# Side-chain substitutions in a nanobody designed against a DUF4288 protein

The target was a DUF4288 domain-containing protein from a Hyphomicrobiaceae bacterium.

Target sequence: MFSWLRRRDEQIYPKDEMGEALYRFCSNPGKLPAEVAVWYDVYFDAEADADAVAKVLEQRRIDVMRDHDEEPNEGYGPWNIDFELPVRARHIDLKMSHDQIGRLVADYRGKIATCDISKWDGDEDE

Starting nanobody, numbered sequentially along the chain: EVQLVESGGGLVQAGGSLRLSCVASGIDLNSLEMAWYRQPPGNERDWVATIFLDSTYYADSVKGRFTVSRDNAKNTLYLQMNSLEPEDTATYYCWDGSSAIWGQGTLVTVSS

All structures and effects on binding were predicted computationally rather than measured.

1. Variant S31A+S98T+A100G was predicted to behave as a weaker binder than the starting design, which remained the reference. Binder S31 in CDR1 had hydrogen-bonded to target R61, and binder S98 in CDR3 to the backbone of target R60. Both bonds disappeared, as did that from binder N30 to R60. Glycine at position 100 also gave up most of the alanine's contact with target E35, P86 and W120. Any of these losses could have contributed.

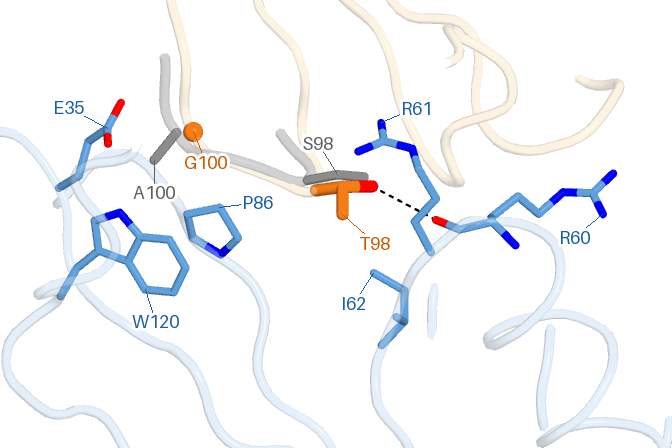
S98T and A100G near target E35, R60, R61 and P86, with old side chains in gray, new ones in orange and target residues in blue. In every panel, a dashed line is a polar contact in that particular model; the text counts only contacts that most of the models share.

2. Variant S31D+L32H+S98D, assessed against the target, showed a large loss in predicted affinity. Aspartates might have complemented the target's arginines, but they replaced hydrogen-bonding serines, while a polar histidine replaced the CDR1 leucine that had rested against target L57, R60 and L85. No reliable binding geometry emerged, so the cause remained uncertain.

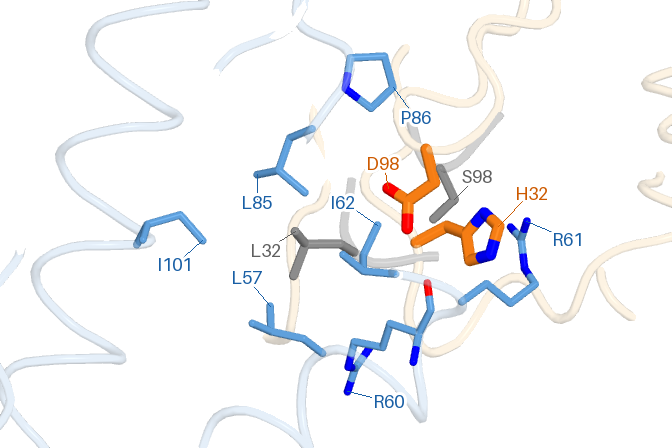
S98D and L32H laid onto the reference pose, near target L57, R60, R61 and L85.

3. With I27E applied, binding was predicted to be enhanced. The CDR1 isoleucine had simply lain against R61 in a target loop. Glutamate preserved that contact and added a salt bridge, suggesting that the arginine favored a partner able to complement its charge. This variant became the reference.

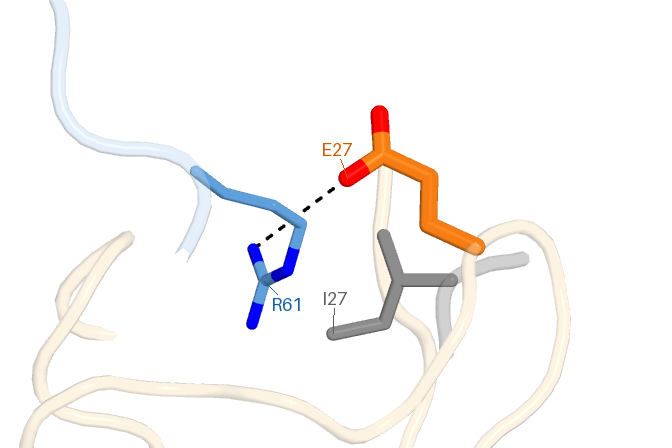
I27E beside target R61.

4. Variant S98M behaved in the model as a severely compromised binder. Methionine reached target R61 and I62 but could not reproduce the serine's hydrogen bond to the R60 backbone, and the bond from binder W95 to target E35 was also lost. Added nonpolar contact apparently did not compensate for these polar interactions.

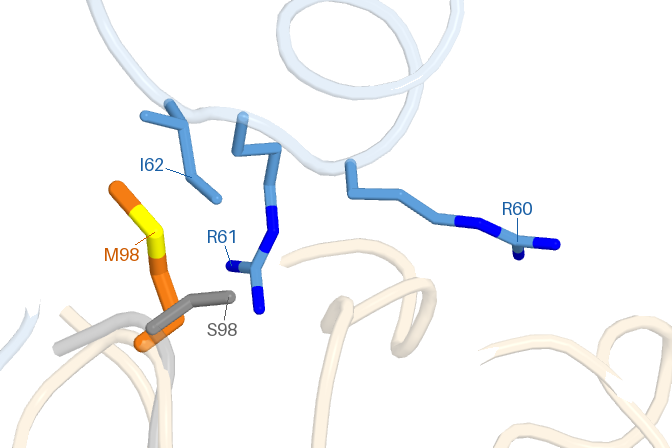
S98M near target R60, R61 and I62.

5. For variant N30Y+S31N+L32G, the calculation gave a large loss in affinity. In the reference, these CDR1 positions contacted target R60, hydrogen-bonded to R61 and covered the hydrophobic L57, I62 and L85. Removing the leucine side chain was a plausible cause, but the other substitutions accompanied it and the complex could not be modelled with confidence.

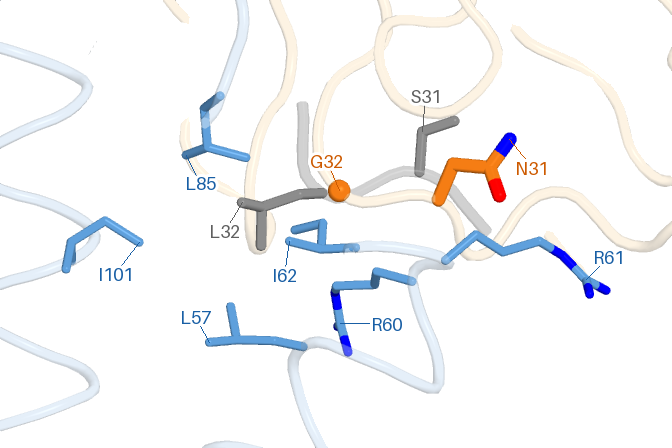
L32G and S31N near target L57, R60, R61, I62 and L85.

6. With L32I+S55L+W95E applied, predicted binding was greatly reduced. The nanobody adopted a different pose, in which residue 32 left the patch around target L85 for Q100 and L104. Residue 55 in CDR2 exchanged its hydrogen bond to target Q100 for contact with I62 and P86. In CDR3, W95 had bonded to target E35 and lain against R88, whereas glutamate found no stable partner, perhaps because it lacked the broad ring and shared the charge of E35.

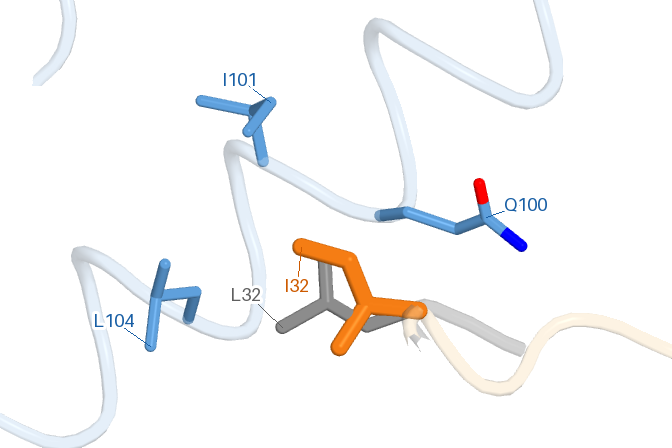
L32I near target Q100, I101 and L104, with the reference binder laid onto the new pose.

7. Variant N30K+E33Y+S55A was predicted to be an improved binder and became the reference. Binder E33 in CDR1 had sat close to the similarly charged target D93; tyrosine removed that pairing and hydrogen-bonded to the backbone of target P86. The other changes looked less favorable, since K30 placed a positive charge near target R60 and A55 lost the bond to Q100. E33Y was therefore the likeliest contributor, although it was not tested alone.

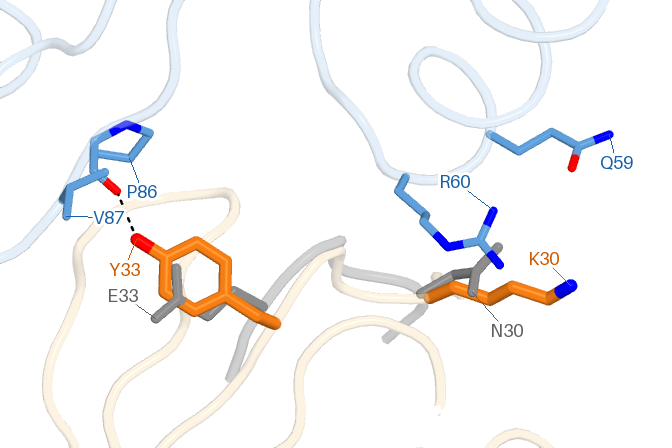
N30K and E33Y near target R60, P86 and V87.

8. Variant Y57M+W95L+A100P showed a large loss in computed affinity. Methionine at CDR2 position 57 still met target M96 but lacked the tyrosine's hydrogen bond to Q100. Leucine at 95 retained neither of the tryptophan's interactions with target E35 and R88, and proline at 100 touched E35 and W120 but no longer P86. Losing aromatic side chains that both covered surface and formed hydrogen bonds may explain the result.

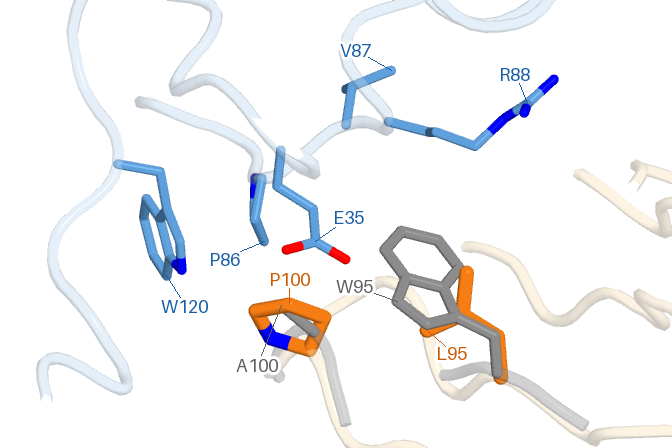
A100P and W95L near target E35, P86, R88 and W120.

9. With A55G applied, binding was predicted to be reduced. Alanine and glycine each only grazed target Q100. Elsewhere, binder Y33, Y37 and F52 gained interactions with target V87, R88 and M96, respectively, while binder K30 left target R60. These contacts offered no clear explanation for the decline.

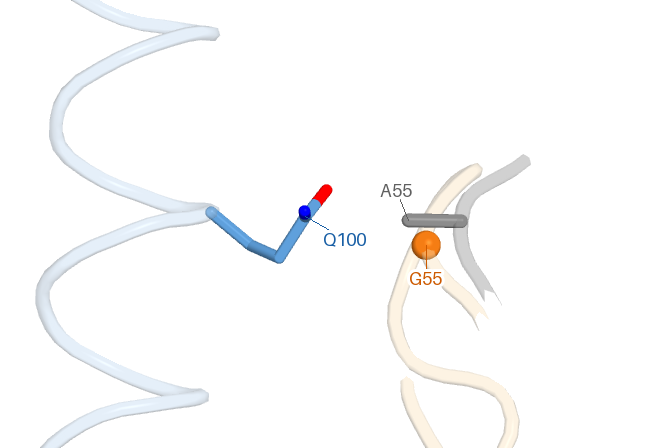
A55G beside target Q100.

10. Variant S31T+Y57N+G97R was modelled as a much poorer binder. Asparagine removed the ring that had lain against target M96 and bonded to Q100. Arginine introduced bulk and charge where a CDR3 glycine had just brushed target P86, while position 31 had only marginally contacted R60. Lost contact or crowding could have been responsible, but no dependable complex was obtained.

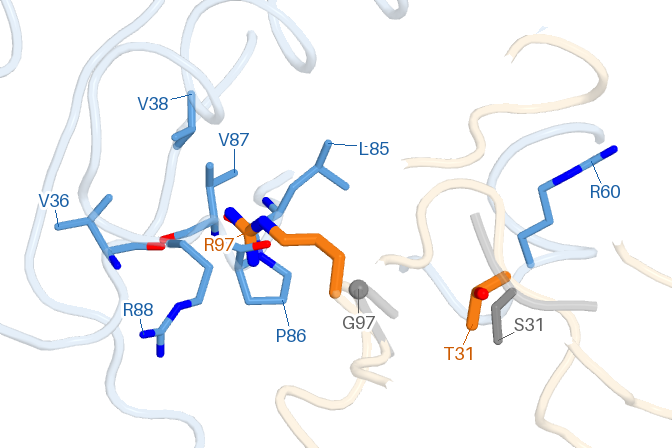
G97R and S31T laid onto the reference pose, near target R60, L85, P86 and V87.

11. For variant L29G+A55V+S98Y, the prediction was a loss in affinity. Glycine removed the CDR1 leucine's close contact with target R61. Tyrosine at 98 met that arginine but lost the serine's bond to the R60 backbone, as methionine had. Valine at 55 made firmer contact with target Q100, which apparently did not offset these changes or the separation of binder L32 from target I62.

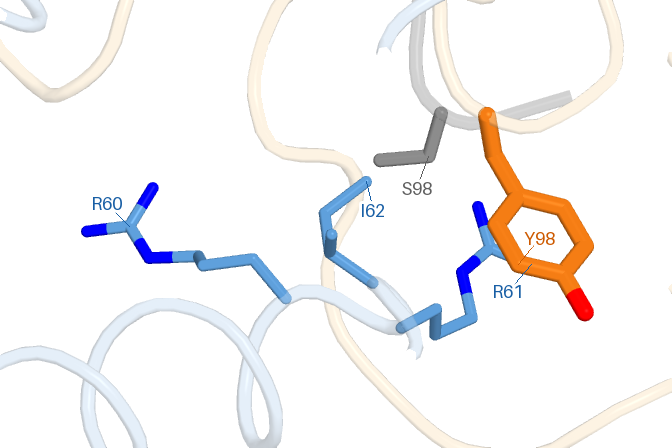
S98Y near target R60, R61 and I62.

12. With L32W applied, modelled binding was greatly reduced. Tryptophan kept the leucine's contacts with target R60, I62 and L85, and exchanged L57 for P86. The neighboring binder Y33 lost its bond to the P86 backbone, instead contacting target V87 and bonding to D93. The larger ring may have been difficult to accommodate in this reference, although the contacts did not account for so large a decline.

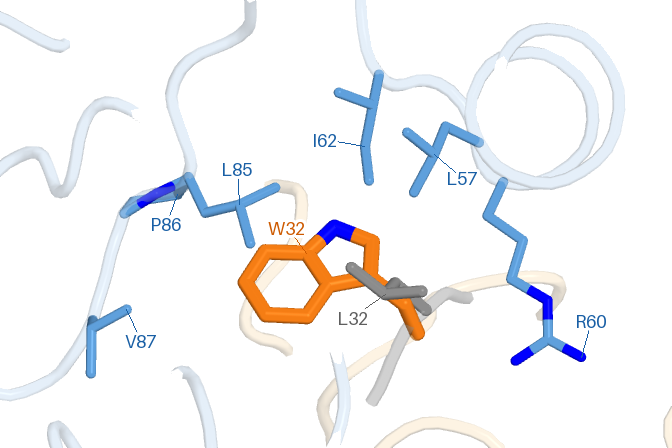
L32W near target L57, R60, I62, L85 and P86.

13. Variant L32W+A55G+A100N was predicted to behave as a stronger binder and became the reference. The pose shifted, with W32 again covering target R60, I62, L85 and P86. The backbone of binder G55 now hydrogen-bonded to target Q100, and N100 contacted E35 in place of the alanine's P86 and W120. Binder Y33 exchanged its P86 bond for bonds to target D93 and the R88 backbone, and K30 moved away from target R60. Because L32W and A55G had each been unfavorable alone, the gain appeared to depend on the combination, perhaps through the shifted pose. The share due to A100N was not isolated.

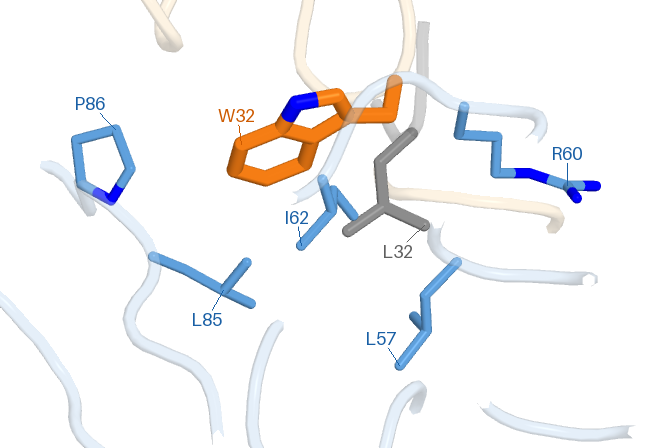
L32W, in the combined variant, near target L57, R60, I62, L85 and P86.

14. Variant G55A+S98R+N100Y showed a large drop in predicted affinity. Alanine touched target Q100 without the glycine's backbone bond, and arginine at 98 replaced slight contact with target P86 by a like-charge pairing with R61. Tyrosine at 100 kept contact with target E35, reached P86 and bonded to the V87 backbone, but binder F52 lost target L85 and V87. Repulsion and poorer CDR2 packing plausibly outweighed the additions.

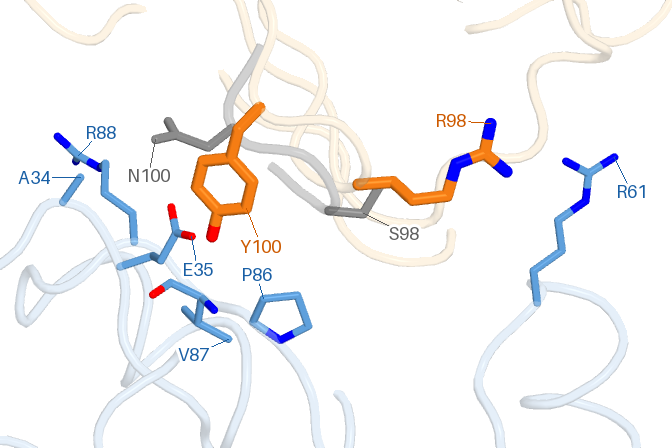
N100Y and S98R near target E35, R61, P86 and V87.

15. With T50M applied, binding was expected to be much weaker. The CDR2 threonine had rested against M96 in a target helix. Methionine kept this contact and extended to target D93, while binder F52 lost target V87. The longer side chain may have crowded the interface and brought nonpolar atoms against a carboxylate.

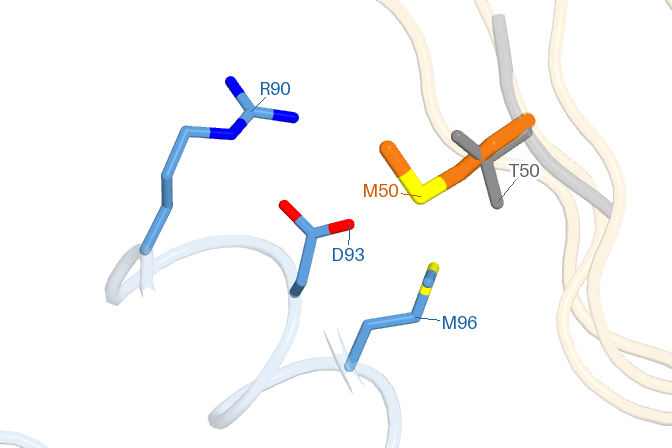
T50M near target R90, D93 and M96.

16. Variant L53Y behaved computationally as a heavily compromised binder. The CDR2 leucine had contacted target R60 and Q100, and tyrosine additionally reached V56 and L104. However, binder F52 lost target L85, binder Y57 no longer rested against Q100, and framework R70 approached the similarly charged target R60. The ring seemed to gain contact at its neighbors' expense.

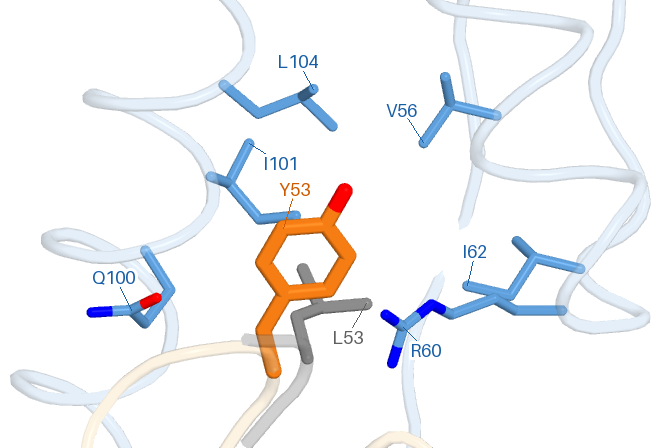
L53Y near target V56, R60, Q100 and L104.

17. For variant F52W+G97L+N100V, the model indicated a large loss in affinity. Binder F52 had spanned target L85, V87, M96, S97 and Q100; tryptophan lost V87 but gained a backbone hydrogen bond to Q100. Leucine at 97 made closer contact with target P86 than glycine had, whereas valine at 100 lost the asparagine's contact with E35. The added bulk may have fitted poorly, but individual effects could not be separated.

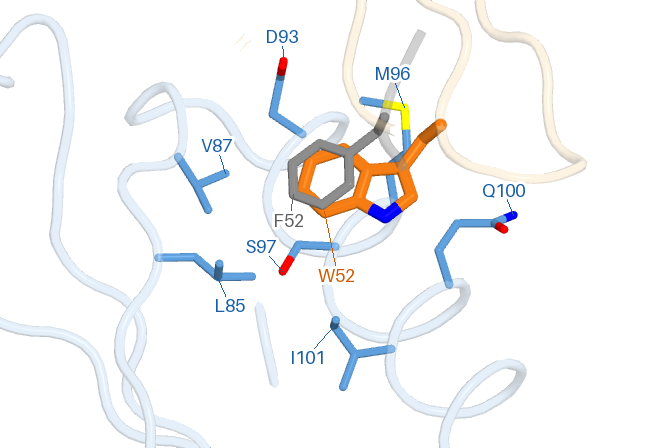
F52W near target L85, V87, M96, S97 and Q100.

18. With F52N applied, predicted binding was sharply reduced, and no convincing complex was found. A small polar amide presumably could not replace the phenyl ring that bridged the target's L85 and V87 strand and its M96 helix. This single substitution supported a central role for binder F52.

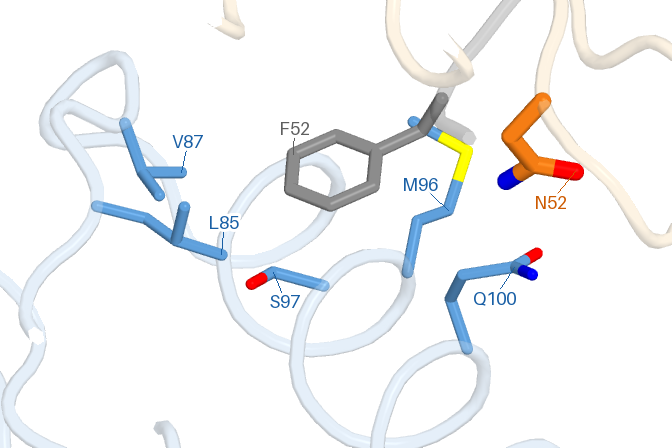
F52N near target L85, V87, M96, S97 and Q100.

The best design was variant 13, which carried I27E+N30K+L32W+E33Y+S55G+A100N relative to the start. Its interface was modelled with confidence, and its predicted binding was far better than that of the starting nanobody.

Final sequence: EVQLVESGGGLVQAGGSLRLSCVASGEDLKSWYMAWYRQPPGNERDWVATIFLDGTYYADSVKGRFTVSRDNAKNTLYLQMNSLEPEDTATYYCWDGSSNIWGQGTLVTVSS

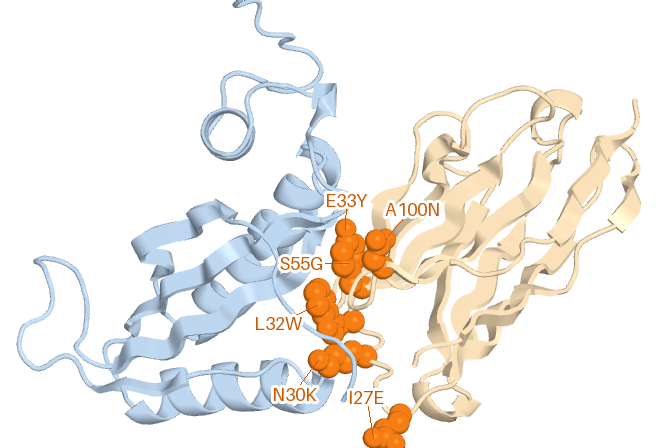
The final complex, with the target in pale blue, the binder in pale orange and side chains differing from the start as orange spheres.

Overall, the predictions favored aromatic coverage of the target's hydrophobic surface. Binder F52 spanned target L85, V87 and M96, while W32 covered I62, L85 and P86, although tryptophan was favorable only in the company of G55 and N100. Framework W47 lay against target I92 and M96, and Y37 and W95 against target R88. The aliphatic side chains of T50 and L53 were preferred to the larger replacements tried.

The target's polar groups appeared to call for complementary partners: binder Y33 for D93 and the R88 backbone, Y57 and the G55 backbone for Q100, and D54 for a salt bridge with R60. Near target R61, glutamate at binder position 27 was preferred to isoleucine, though in the final model it bonded through its backbone. The predictions argued against a small polar residue at 52, extra bulk at 50, 53 or 98 and, less certainly, replacement of W95, Y57 or G97. They also suggested avoiding acidic side chains facing target D93 and basic ones at position 98 beside R61, as well as added contacts that disturbed the seating of binder F52.